Target, a Streptococcus NADPH-dependent oxidoreductase: MKLLGIVDTSTSFSYNRLLMAFIRDRFGLAFDFELIEIEELPLFNQDESREQYPILQELTESISAADGIILAIEEHNHSLTPNLKSLLEWFSYQQSPFKNKPIMLVGASLNEHIPQKAQEDLKQILAAPGLKAWLMSDKPFFLKSAPAAFDENGQINEYDLITRLANNLQHFIRFIHLADSFTEK

Starting minibinder: SAVDASIEKKKNIIVKELVPIDDLEVSEEIIQKVGEMVLENSDLTAADVERLKNAVREELAKH

Predicted starting complex, target first:
Amino acid sequence: MKLLGIVDTSTSFSYNRLLMAFIRDRFGLAFDFELIEIEELPLFNQDESREQYPILQELTESISAADGIILAIEEHNHSLTPNLKSLLEWFSYQQSPFKNKPIMLVGASLNEHIPQKAQEDLKQILAAPGLKAWLMSDKPFFLKSAPAAFDENGQINEYDLITRLANNLQHFIRFIHLADSFTEK
Amino acid sequence: SAVDASIEKKKNIIVKELVPIDDLEVSEEIIQKVGEMVLENSDLTAADVERLKNAVREELAKH
Repeated sequence: MKLLGIVDTSTSFSYNRLLMAFIRDRFGLAFDFELIEIEELPLFNQDESREQYPILQELTESISAADGIILAIEEHNHSLTPNLKSLLEWFSYQQSPFKNKPIMLVGASLNEHIPQKAQEDLKQILAAPGLKAWLMSDKPFFLKSAPAAFDENGQINEYDLITRLANNLQHFIRFIHLADSFTEK
Repeated sequence: SAVDASIEKKKNIIVKELVPIDDLEVSEEIIQKVGEMVLENSDLTAADVERLKNAVREELAKH
């Protein structure tokens, strides 16, 4: 089973990157995990194709090859980050490798806030005809107060957090198996 | 009937993945999502998919 992690690192430091690296390092023996950091995506332009941009071509190939996607999200001005919006616009205009793709949301925030509005927006965006992804919305993993959760080496050591993450990842693996059983991919 | 056999086969697949080895709770949301997967990717009608979801709920309740 191959999983793709996508994290927006277009801003400076990101606890989402630490979370994704932890998932890769702690659980990467259980499944084949690729992590892609998206930094500077070109602004969407309907007169251009994804093939003109190496990063969009790489994303197309990695998304197509993945059995499921772990998407790290955060809120920027009560919405998705500009870079994630650009990603979704590029892939919604042409035939999308997201179609029938299982997706799990993760997030790590500085405070007690979860990205509720971003999650609500994604439910609608991912269900739209241009994307038609299978969002697993009942068991996301949102980590609050991220500075307290990570040690100086970027590791989570709190047993309850690791157990919850492991359980939600297992739930996602089962969701992928269901999607594979009933979809044409 | 062929529809009944299809529903039984799909129910068994779903229950196998959703009956957890450890105490994971099955949410109504995942049952609804799997129903959407089947509806969009099979010849079953919406009524057949509702029968399927109900059969899954009944089987999970035994566990």

The site is a helical stretch of the target carrying H171, R174, F175, H177, L178 and F182, beside a loop running from K132 through W134 to K139. Binder helix 1 lies against L178 and F182, while helix 2 also reaches F175 and the loop. Positions up to 63 here are the binder's; higher numbers are the target's.

All structures and binding effects below are computed predictions, not measurements. Each mutant is built on and compared with the template, the best design so far.

## Mutant 1

Problem: Is a mutant with E to T at position 17, L to Q at 24 and M to I at 37 predicted to bind worse than the template?

Solution: Yes, worse. In the template, E17 hydrogen-bonds to H177, L24 touches N167, and M37 lies against W134, F175 and A179. The mutant cannot be placed reliably. Shorter, branched residues may fall short at 17 and 37, but no substitution is tested alone.

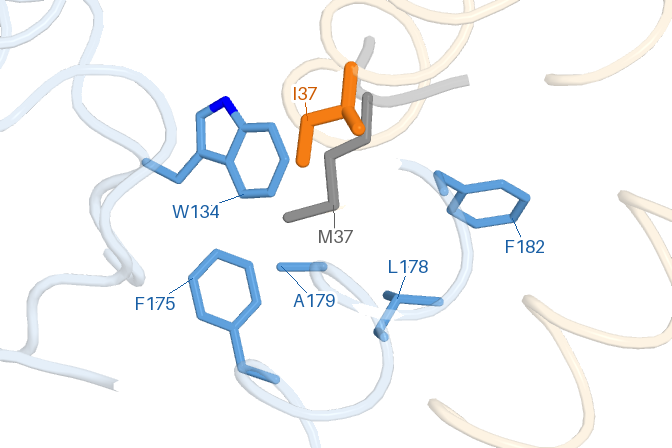
M to I at position 37 near target W134, F175 and A179, with the old side chain gray, the new orange and the target blue. These views use one predicted model apiece and draw its polar contacts as dashes; the description keeps to bonds found in a majority of the models.

## Mutant 2

Problem: Assume P to N at position 20. Is predicted binding weaker?

Solution: Yes, it drops. Either loop residue only grazes R174, but E17 loses H177 and I13 loses F182. Proline's rigidity may help hold helix 1 in place.

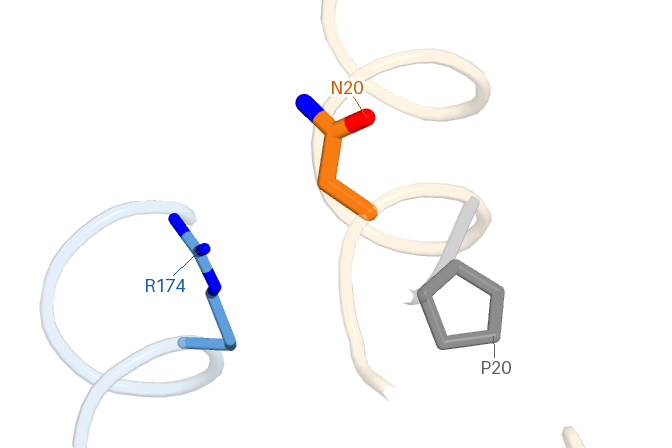
P to N at position 20, beside target R174.

## Mutant 3

Problem: Predict which way N to V at position 41 shifts affinity.

Solution: Downward, in the model. This helix 2 position keeps F182 but trades T183 for W134, while K10 and I13 leave F182 and E17 loses its hydrogen bond. Polar asparagine may suit this edge of the site better.

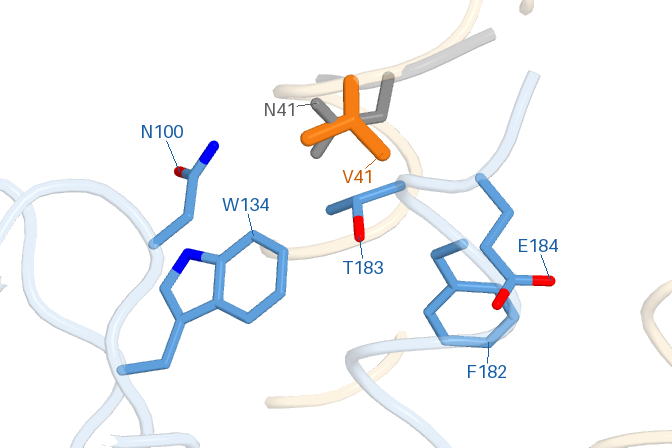
N to V at position 41, with target W134, F182 and T183.

## Mutant 4

Problem: Briefly, how does L to I at position 18 fare against the template?

Solution: It is predicted to fare worse. L18 in helix 1 rests on L178, and the mutant has no dependable pose. The residues are equally large, so isoleucine's branching near the backbone may spoil the fit.

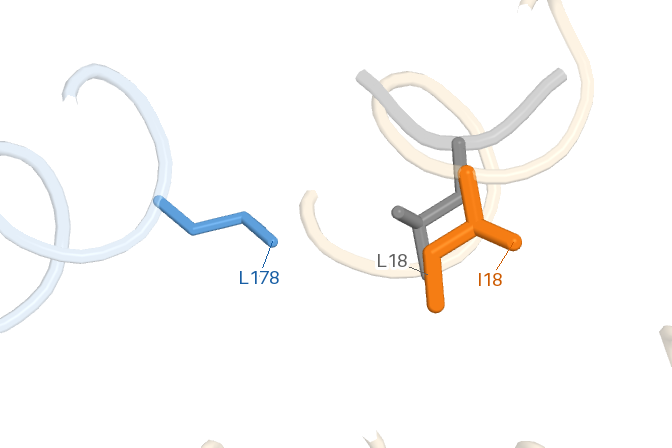
L to I at position 18, beside target L178.

## Mutant 5

Problem: Would K to H at position 10, E to V at 25 and I to M at 30 make binding worse or better?

Solution: Worse, by prediction. H10 keeps F182, V25 gives up a faint contact with K139, and M30 adds D138 and H171 to F175. However, E17 loses H177 and L24 loses N167. The blame cannot be assigned to one substitution.

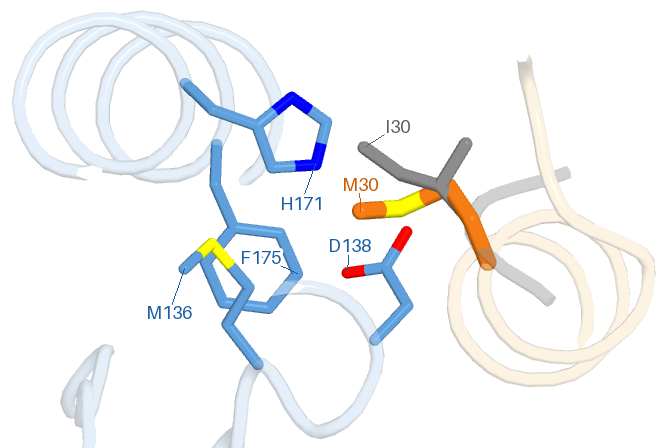
I to M at position 30, with target D138, H171 and F175.

## Mutant 6

Problem: Is a mutant with K to R at position 33, M to F at 37 and E to M at 40 predicted to bind worse?

Solution: Yes, worse. All three original helix 2 residues touch W134, and K33 and M37 also meet F175. No convincing pose emerges, perhaps because bulkier residues crowd these rings.

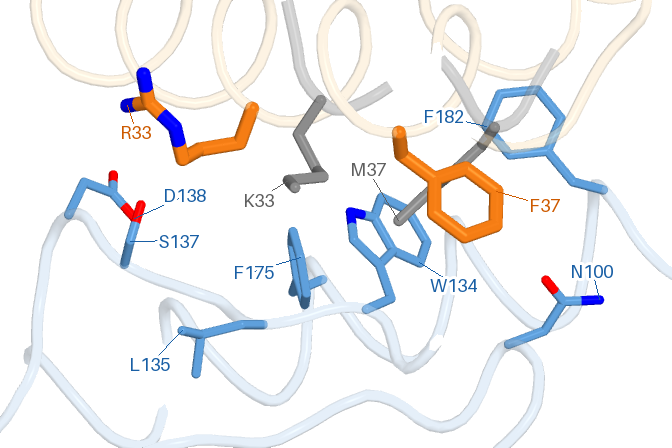
M to F at position 37 and K to R at 33, near target W134 and F175.

## Mutant 7

Problem: Assume P to K at position 20. Does predicted binding drop?

Solution: Yes, sharply. P20 only brushes R174, yet the mutant cannot be docked with confidence. As with asparagine, the loop may need proline's stiffness, and lysine could additionally repel R174.

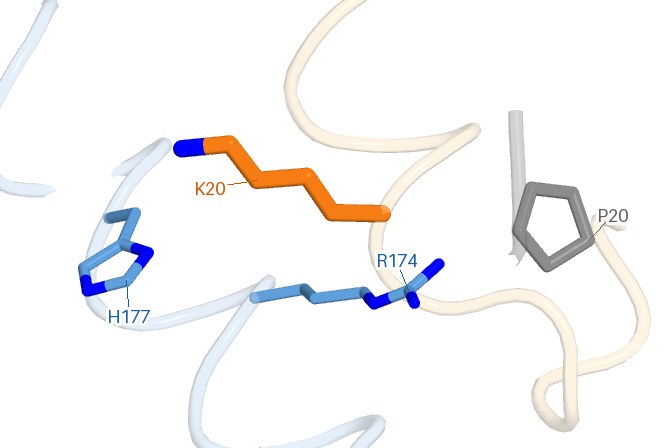
P to K at position 20, laid onto the template's pose near target R174 and H177.

## Mutant 8

Problem: Predict how K to L at position 33 shifts affinity.

Solution: Upward; predicted affinity rises. K33 touches W134 and F175, whereas L33 keeps only F175. M37 gains T183 and L24 leaves N167. Leucine plausibly covers the aromatic ring without bringing a charge against it. This mutant becomes the template.

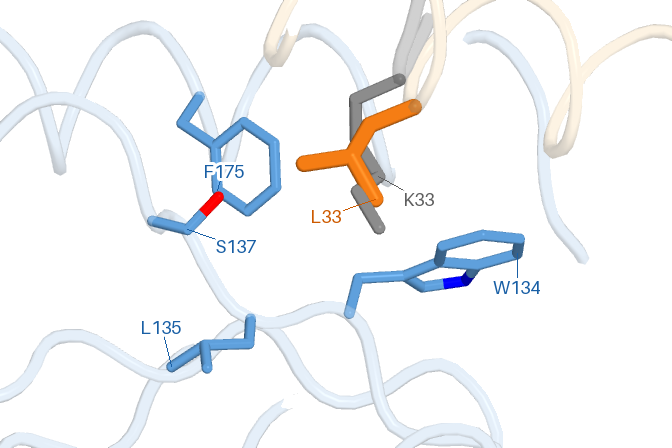
K to L at position 33, with target W134 and F175.

## Mutant 9

Problem: How does E to D at position 25 fare?

Solution: About equally, in the prediction. Neither acid, early in helix 2, holds a steady target contact, so shortening it probably matters little. The template stays.

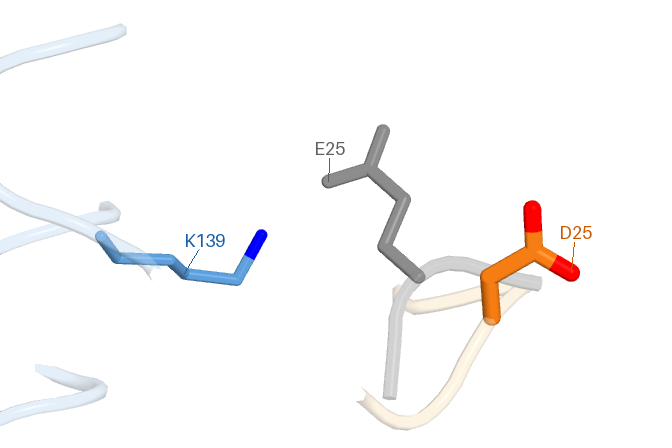
E to D at position 25, near target K139.

## Mutant 10

Problem: Hypothetically, would K to R at position 62 make binding worse or better?

Solution: Far worse, as computed. Neither residue in helix 3 keeps contact with the target, and the only loss is M37's contact with T183. The contacts do not explain so large a drop.

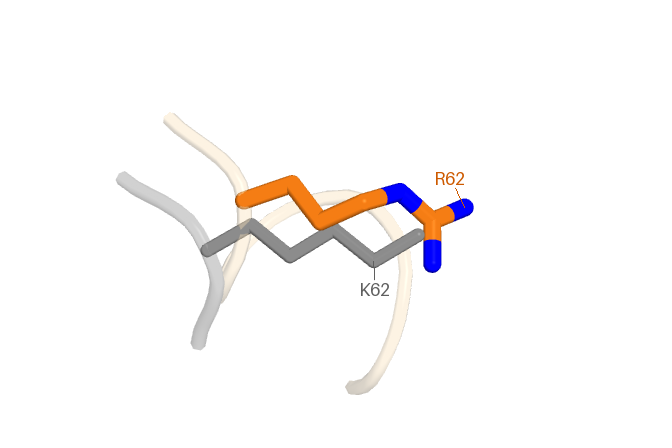
K to R at position 62, with no target residue close enough to draw.

## Mutant 11

Problem: Is a mutant with E to H at position 29, I to Q at 30 and E to N at 40 predicted to bind worse?

Solution: Yes, much worse. In the template, E29 pairs with K123 and hydrogen-bonds to S137, I30 touches D138 and F175, and E40 pairs with K132 beside W134. The mutant's placement is uncertain. Removing both acids and a nonpolar contact together may be too costly.

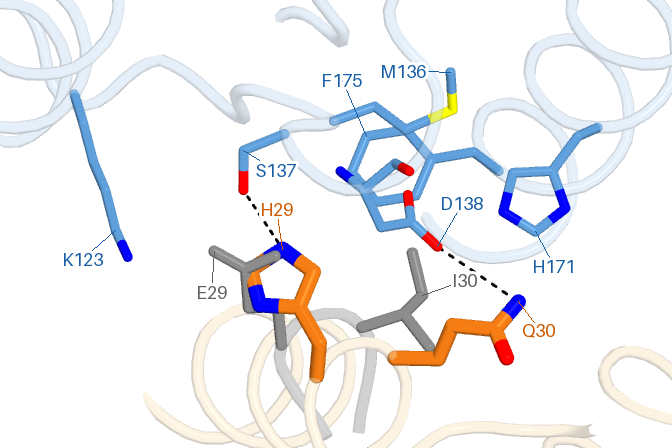
E to H at position 29 and I to Q at 30, near target K123, S137, D138 and F175.

## Mutant 12

Problem: Assume I to R at position 14, E to N at 17 and S to G at 27. Does predicted binding drop?

Solution: Yes, steeply. Beforehand, I14 sits on L178 and F182, E17 on H177 and L178, and S27 hydrogen-bonds to D138. Afterward, no trustworthy pose remains. Arginine on a nonpolar patch is a plausible cause, though not an isolated one.

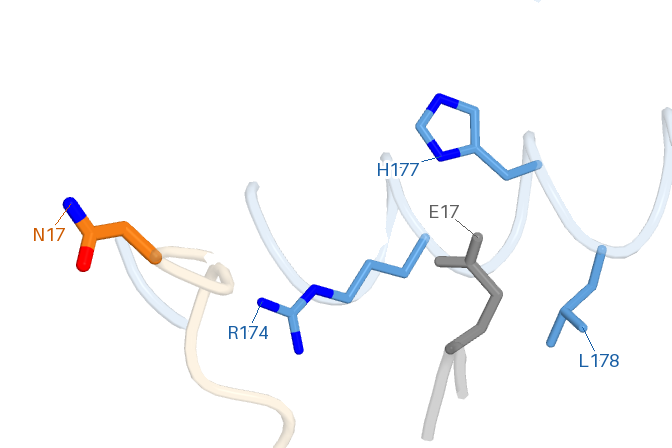
E to N at position 17, laid onto the template's pose near target R174, H177 and L178.

## Mutant 13

Problem: Predict which way E to K at position 36 shifts affinity.

Solution: Strongly upward, in the model. Both helix 2 residues lie against W134, and E40 loses its salt bridge to K132, so the contacts do not account for the gain. Lysine's positive charge might suit the tryptophan ring better. This mutant becomes the template.

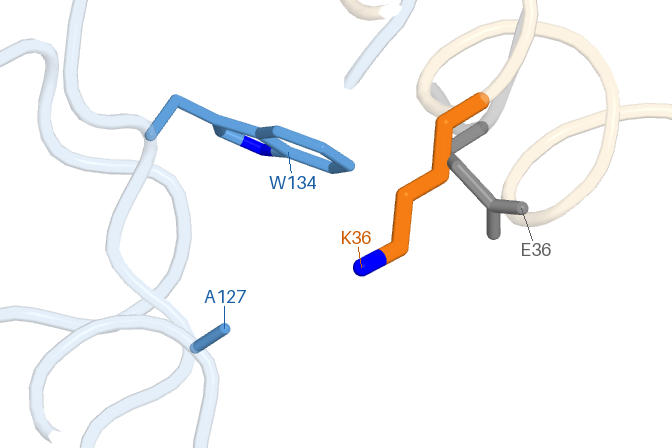
E to K at position 36, with target A127 and W134.

## Mutant 14

Problem: How does a mutant with K to Y at position 10, S to R at 27 and I to M at 30 fare?

Solution: It is predicted to fare better. Y10 keeps F182, R27 gives up the hydrogen bond to D138, and M30 moves from D138 and F175 to H171. E29 loses K123, but E17 gains a salt bridge to R174 and a hydrogen bond to H177, and D23 reaches K139. These gains may explain the rise, though no single substitution earns the credit. All three enter the template.

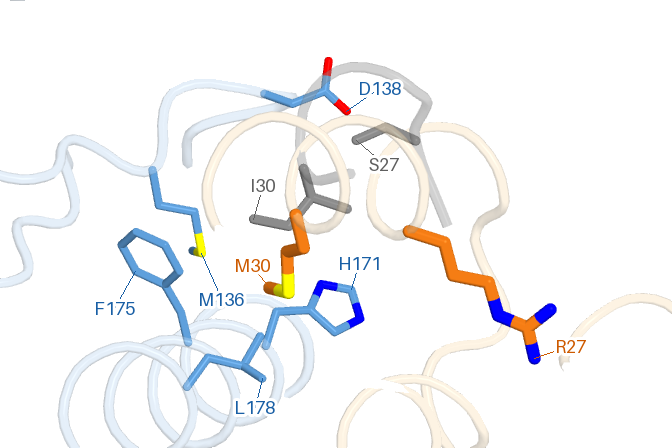
I to M at position 30 and S to R at 27, near target D138, H171 and F175.

## Mutant 15

Problem: On this template, would E to D at position 25 make binding worse or better?

Solution: Neither, by prediction. E25 now forms a salt bridge with K139, and D25 preserves it while avoiding the like charge of D138. M30 gains F175. Either acid seems adequate, and the template stays.

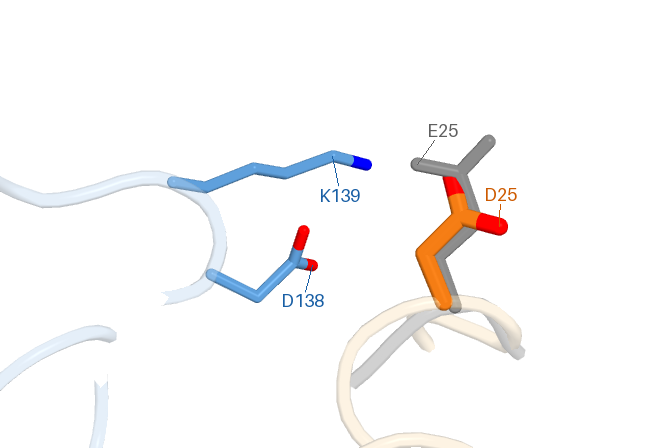
E to D at position 25, with target D138 and K139.

## Mutant 16

Problem: Is a mutant with A to K at position 5, Y to K at 10 and K to E at 16 predicted to bind worse?

Solution: No, they are comparable. Along helix 1, position 5 stays off the target, 10 still touches F182, and 16 still skims R174. This suggests tyrosine is not essential at 10, unless effects cancel. The template stays.

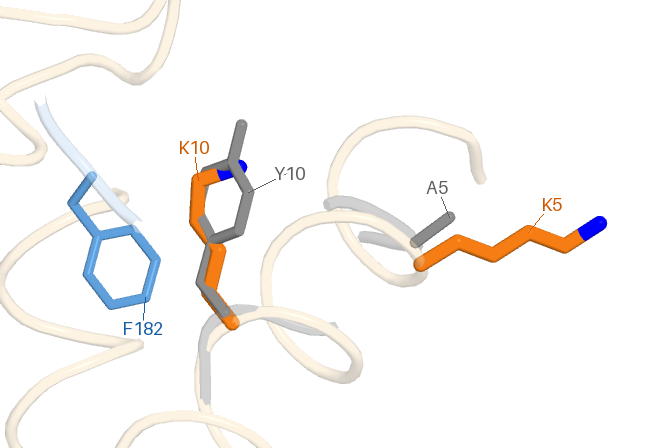
Y to K at position 10 and A to K at 5, with target F182.

## Mutant 17

Problem: Assume Y to F at position 10, I to F at 13 and E to Y at 29. Does predicted binding drop?

Solution: Yes, it drops. F10 keeps F182, and F13 spreads from F182 onto H177, L178 and S181. Y29 replaces hydrogen bonds to S137 and the S137–D138 backbone with one to the L135 backbone, while D23 stops packing against K139. The lost polar contacts may outweigh the added aromatic surface.

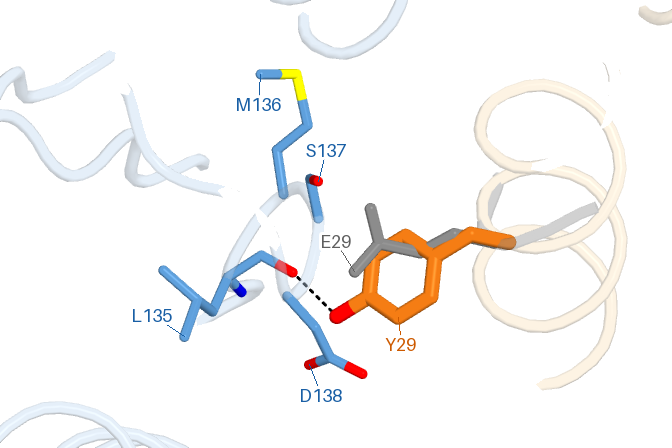
E to Y at position 29, with target L135, M136, S137 and D138.

## What the target wants

The best design is mutant 14, predicted to bind far better than the start. It carries Y10, R27, M30, L33 and K36.

Final sequence: SAVDASIEKYKNIIVKELVPIDDLEVREEMIQLVGKMVLENSDLTAADVERLKNAVREELAKH

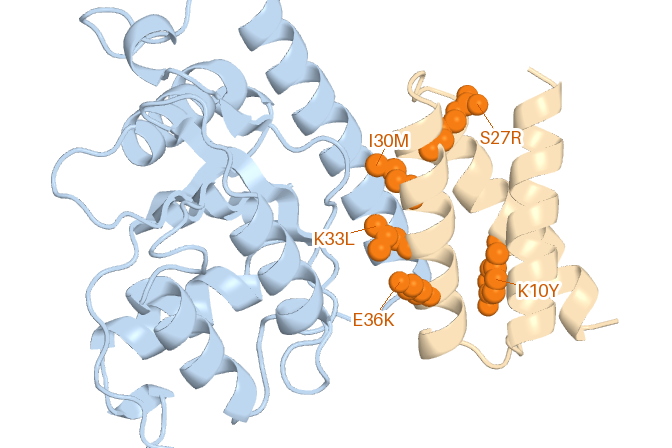
The final complex, target pale blue and binder pale orange, with side chains that differ from the start as orange spheres.

The predictions favor nonpolar cover for target F175, L178 and F182, supplied by binder I13, I14, L33, V34, M37 and V38, with M30 against H171. Single substitutions support leucine at 18 and 33, proline at 20, asparagine at 41 and, most strongly, lysine at 36 beside W134.

Around this patch, the favored design places acids: E17 at R174 and H177, D23 and E25 at K139, E29 at S137, and E40 at K132. Position 25 accepts either acid, and position 10 appears flexible.

The predictions argue against replacing P20 with asparagine or lysine, against isoleucine at 18 or valine at 41, and, without clear explanation, against arginine at 62. Combined substitutions also caution, less firmly, against a charge at 14, changes to M37, or removing the acids at 17, 29 and 40.